# Shaping an antibody interface against YwpF

The target is the YwpF protein of Bacillaceae: MKTFKIAGFYLAEQDEPQEIELLDGLIINREDDKRSWLIELFVHPKYEELFRELEKREDELKVQVLITHPNNDPALFSARVRELNTLEDGTSVLLEGRLRQMRNEYAKQVLSDLVGKGLSGENLVNTFNTHLKQRKNAPSPSVKET

The starting binder is an antibody Fv: VH: QVQLQESGPGLVKPSETLSLTCTVSGFSRKYAFDHWVRQAPGKGLEWLGVIDNDGTTDYNTPFTSRLTISVDTSKNQFSLKLSSVTAADTAVYYCARWNGLLSFHWGQGTLVTVSS VL: EIVLTQSPDFQSVTPKEKVTITCRASQSVDSLLHWYQQKPDQSPKLLIKHANKLMSGIPSRFSGSGSGTDFTLTINSLEAEDAATYYCQQIFSSQQTFGQGTKLEIK

The site consists mostly of strands. The heavy chain covers a hydrophobic patch (target L26, I28, L38 and L94) and the charged target residues R30, E40, R82 and E83, while the light chain runs along target M1 to K5. All structures and binding effects here are inferred by computation, not observed.

Numbering is sequential along each chain, and antibody residues are marked heavy or light. Each mutant is compared with the baseline, the best design so far.

## 1. Heavy F27H+L101N

Heavy F27H+L101N is predicted to destabilize the complex severely. In the baseline, heavy F27 touches target N85, while heavy L101 in CDR-H3 nestles against target D24, G25, L26, E40 and L41. Making that leucine polar is a plausible cost, but the mutant cannot be placed reliably, and neither substitution is isolated.

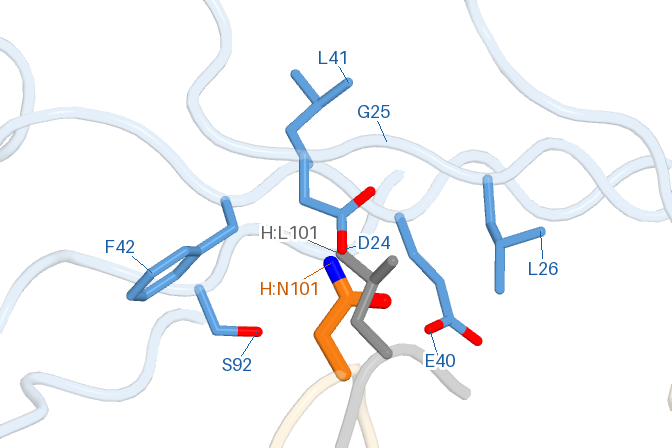
Heavy L101N near target G25, L26 and E40, with the old side chain gray, the new one orange and target residues blue. Throughout, dashed lines are the polar contacts of just the one model drawn; only those that persist from model to model count as bonds in the text.

## 2. Light L32W

Light L32W is predicted to be neutral. Tryptophan keeps this CDR-L1 position's packing against target T3, F4 and K5 and reaches target L26. Light H50 loses its own contact there, so the changes may cancel.

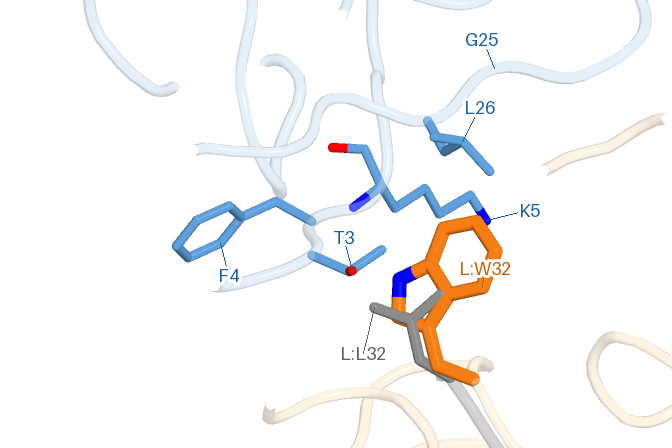
Light L32W beside target T3, F4, K5 and L26.

## 3. Heavy F33W+L101N

With heavy F33W+L101N, predicted affinity falls. Heavy F33 originally rests on target M1, I28 and L38. Tryptophan may crowd them, and asparagine again replaces a well-packed leucine, but no dependable structure supports either explanation.

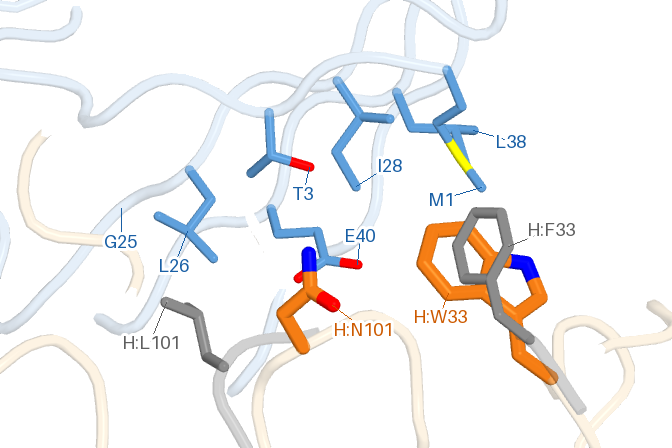
Heavy F33W+L101N among target M1, L26, I28, L38 and E40.

## 4. Heavy L102F + light L32H

Heavy L102F + light L32H ranks about level with the baseline, which stays. Phenylalanine extends heavy 102's packing from target L87 to F42 and S92. Histidine preserves light 32's packing and adds hydrogen bonds to the backbone of target T3 and K5. Extra contacts need not raise predicted affinity.

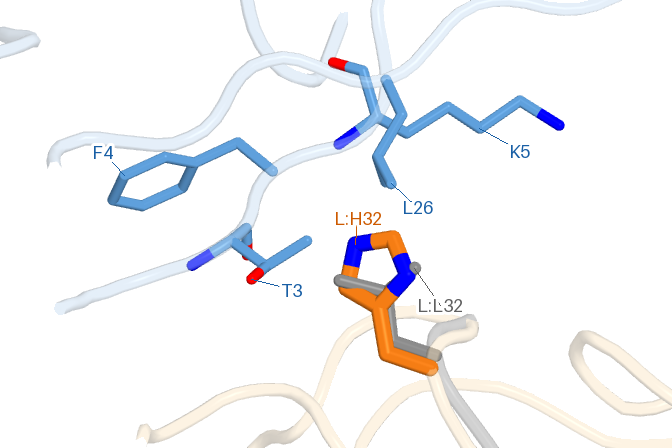
Light L32H beside target T3, F4 and K5.

## 5. Light F92H

Light F92H is predicted to stabilize the complex and enters the baseline. This CDR-L3 position still pairs its backbone with target T3 and leans on target F4, but histidine adds a side-chain hydrogen bond to the T3 backbone. A ring with polar nitrogens appears to suit this strand. Elsewhere, heavy W98 gains packing against target L26.

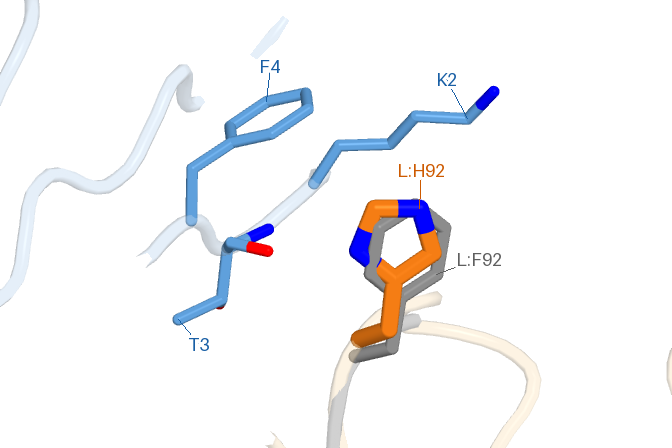
Light F92H alongside target K2, T3 and F4.

## 6. Heavy L102K + light S94I

Predicted affinity falls sharply with heavy L102K + light S94I. Lysine only grazes target L87, where leucine offered a hydrophobic partner. Isoleucine retains backbone pairing with target M1 but lacks the hydroxyl for serine's additional hydrogen bond. Either loss could contribute.

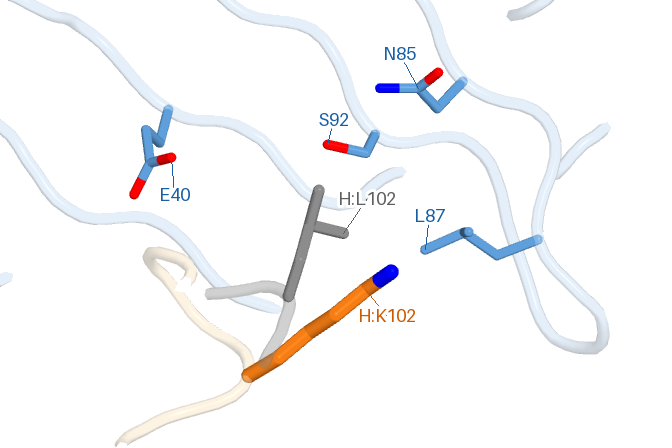
Heavy L102K near target N85, L87 and S92.

## 7. Heavy R29A + light H92Y

Heavy R29A + light H92Y ranks lower. Alanine removes the arginine's salt bridges to target E40 and E83. Tyrosine adds packing against target K2 but gives up histidine's side-chain hydrogen bond to target T3. The lost polar interactions probably outweigh the new packing.

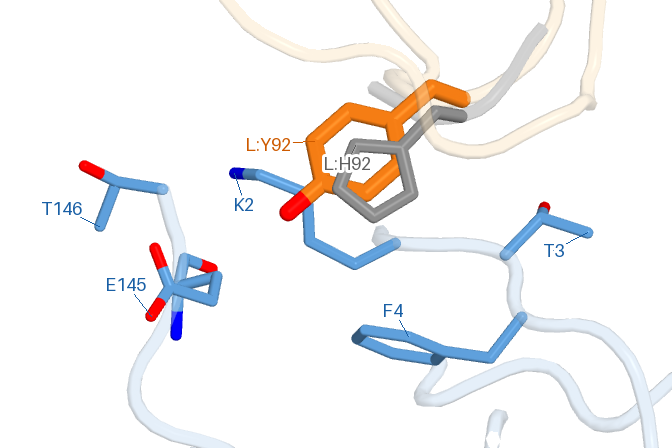
Light H92Y alongside target K2, T3 and F4.

## 8. Heavy L101Y + light H50E

The modelled interface deteriorates with heavy L101Y + light H50E. Tyrosine keeps contact with target L26 and the backbone hydrogen bond to target E40, yet loses packing against target G25, E40 and L41, suggesting a poorer fit. At light 50, a hydrogen bond to target D24 gives way to a meeting of negative charges.

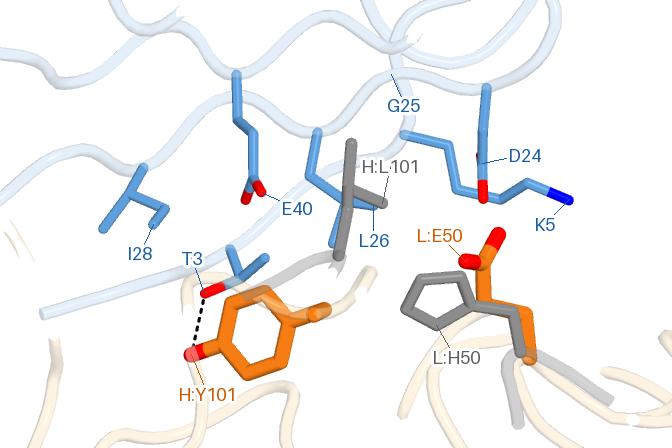
Heavy L101Y + light H50E around target D24, G25, L26 and E40.

## 9. Heavy F33L+D54F

Heavy F33L+D54F is predicted to be deleterious. The smaller leucine reaches target M1 but no longer I28 or L38. In CDR-H2, phenylalanine lies against target R30 without replacing the aspartate's salt bridge. This mutant cannot separate lost packing from lost charge pairing.

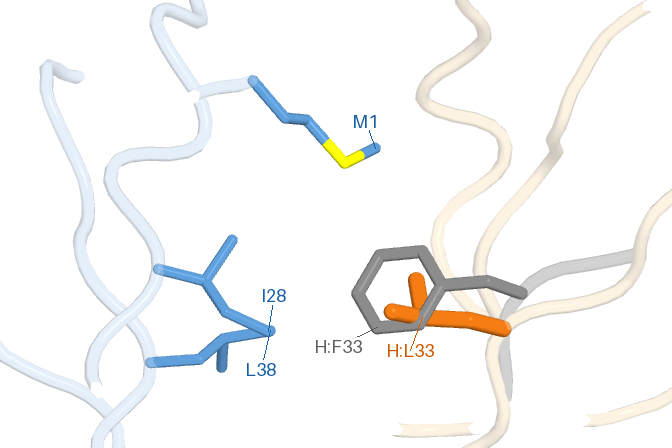
Heavy F33L facing target M1, I28 and L38.

## 10. Heavy N53T+T56I

Predicted affinity rises with heavy N53T+T56I, and both substitutions are carried forward. Heavy 56, previously without a stable contact, now packs against target R30 and D32, whose side chains offer nonpolar carbons beneath their charges. Heavy 53 stays marginal, brushing target R82 instead of R30, while neighbouring heavy D54 gains a salt bridge to R82. The benefit may reflect both packing and a repositioned CDR-H2.

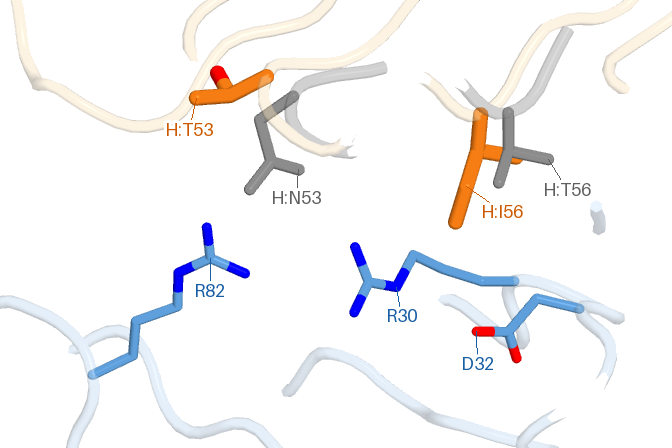
Heavy N53T+T56I near target R30, D32 and R82.

## 11. Heavy D58S+N99E

The modelled interface improves with heavy D58S+N99E, which becomes the baseline. Serine hydrogen-bonds to the backbone of target M1, whereas aspartate had no lasting partner. Heavy 99 scarcely meets target E40 before or after, so its role is unclear. Indirect gains may also help: heavy D52 meets target M1, heavy W98 reaches target I28, and light K53 forms a salt bridge with target D24.

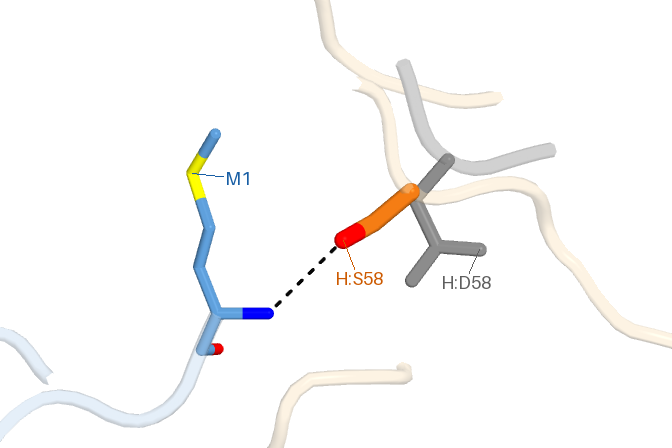
Heavy D58S beside target M1.

## 12. Heavy R29T+D52F

Heavy R29T+D52F ranks far lower. Threonine forfeits the salt bridge to target E40, and phenylalanine exchanges the one to target R30 for packing against target R30 and L38. Heavy D54 also loses its bridge to target R82. Added hydrophobic surface seems a poor replacement for these complementary charges.

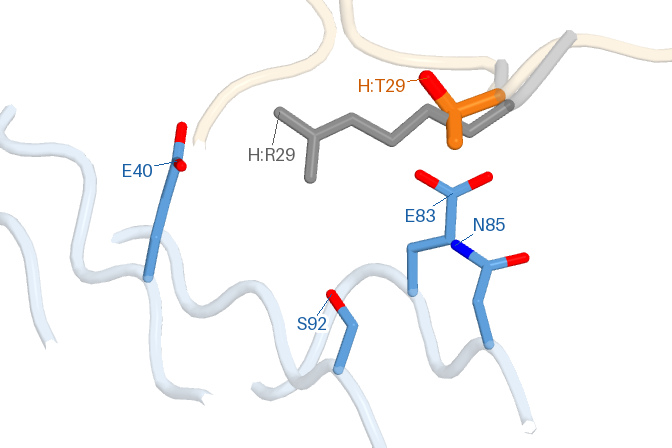
Heavy R29T near target E40, E83 and N85.

## 13. Heavy Y31N+F33L

Heavy Y31N+F33L leaves predicted affinity essentially unchanged and is not kept. Asparagine loses tyrosine's contact with target L38 but adds hydrogen bonds to target R82 and E83. Leucine largely withdraws from target M1 and I28. The new bonds may compensate, or the phenylalanine's packing may matter little.

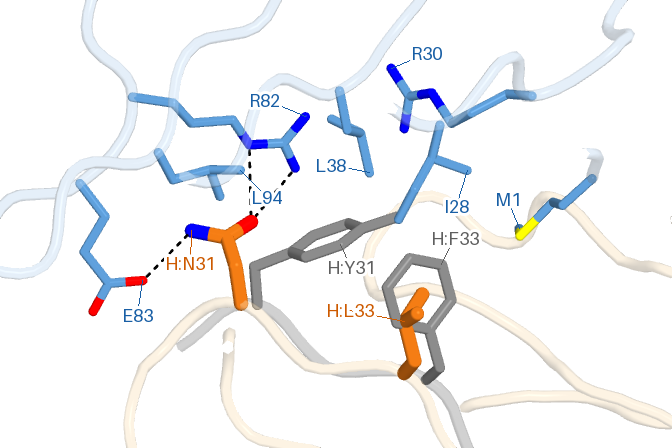
Heavy Y31N+F33L among target M1, I28, L38, R82 and E83.

## 14. Heavy F33P + light S31L

Heavy F33P + light S31L is predicted to destabilize the complex. Light 31 gains firmer contact with target K5, but proline abandons target M1 and I28. Heavy D52 and I56 also lose target M1, so proline's constrained backbone may disturb its surroundings.

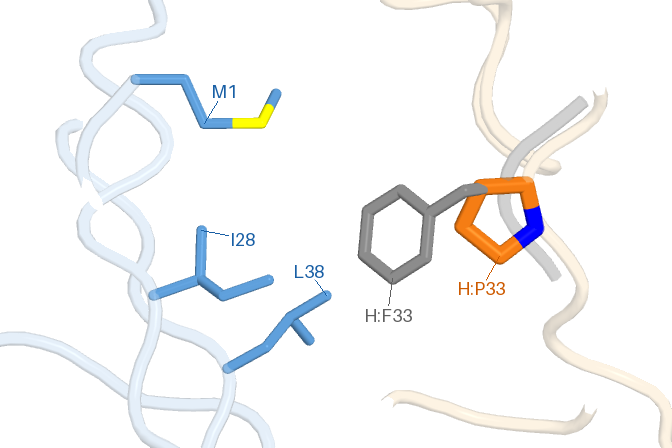
Heavy F33P facing target M1, I28 and L38.

## 15. Heavy D54E+L102H

Predicted affinity falls with heavy D54E+L102H. Glutamate preserves the salt bridges to target R30 and R82. Histidine keeps target L87 but trades N85 and S92 for F42. Nearby losses may explain the result: heavy I56 leaves target R30, and heavy L101 loses its backbone hydrogen bond to target E40.

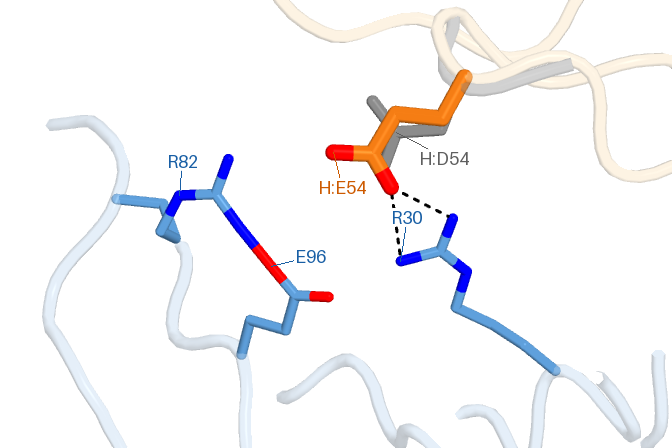
Heavy D54E near target R30, R82 and E96.

## 16. Heavy L102I + light L32V

Heavy L102I + light L32V is predicted to be neutral, so the baseline stands. Isoleucine reproduces leucine's packing against target N85, L87 and S92. The shorter valine holds target T3 and F4 but releases K5, which light H50 now contacts. Both positions appear to tolerate conservative changes.

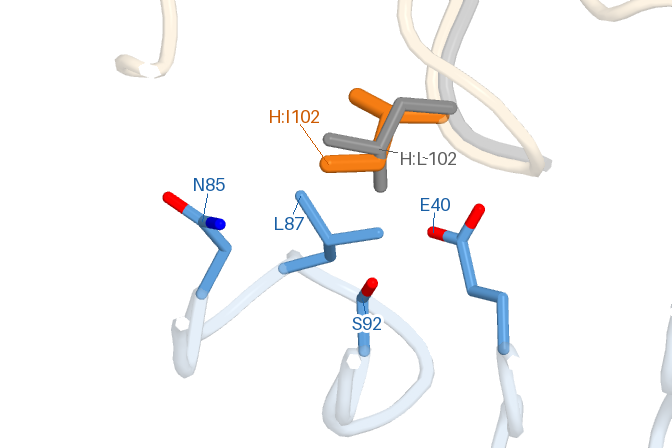
Heavy L102I against target N85, L87 and S92.

## What YwpF wants from a binder

The best design carries heavy N53T+T56I+D58S+N99E and light F92H, and ranks far higher than the start: VH: QVQLQESGPGLVKPSETLSLTCTVSGFSRKYAFDHWVRQAPGKGLEWLGVIDTDGITSYNTPFTSRLTISVDTSKNQFSLKLSSVTAADTAVYYCARWEGLLSFHWGQGTLVTVSS VL: EIVLTQSPDFQSVTPKEKVTITCRASQSVDSLLHWYQQKPDQSPKLLIKHANKLMSGIPSRFSGSGSGTDFTLTINSLEAEDAATYYCQQIHSSQQTFGQGTKLEIK

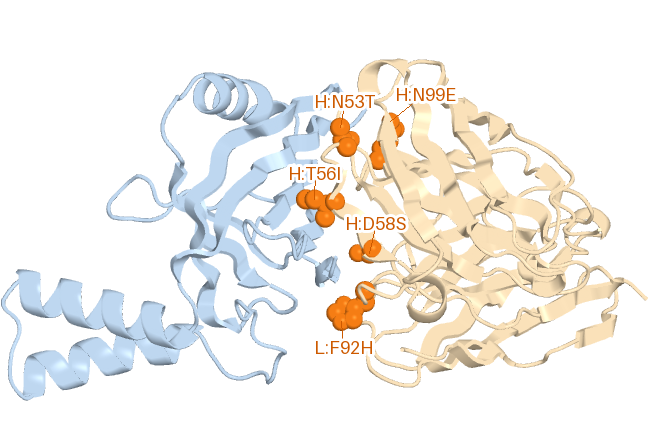
The final complex, with the target pale blue, the binder pale orange and side chains that differ from the start as orange spheres.

The predictions favor hydrophobic packing from CDR-H3: leucine at heavy 101 against target G25, L26 and L41, and a nonpolar residue at heavy 102 against target L87. They also favor complementary charges, with heavy R29 facing target E40, heavy D52 and D54 facing target R30, and heavy D54 also reaching target R82. Isoleucine at heavy 56 and serine at heavy 58 add packing and a hydrogen bond, respectively, although neither is tested alone.

Along the target's N-terminus, the models favor backbone hydrogen bonds through light H92 and S94. Light 32 accepts varied side chains, and leucine at heavy 33 is tolerated alongside heavy Y31N.

Judging from paired substitutions, the predictions disfavor removing the heavy chain's salt-bridging charges, placing asparagine or tyrosine at heavy 101, lysine or histidine at heavy 102, proline or tryptophan at heavy 33, or an acid at light 50 beside target D24.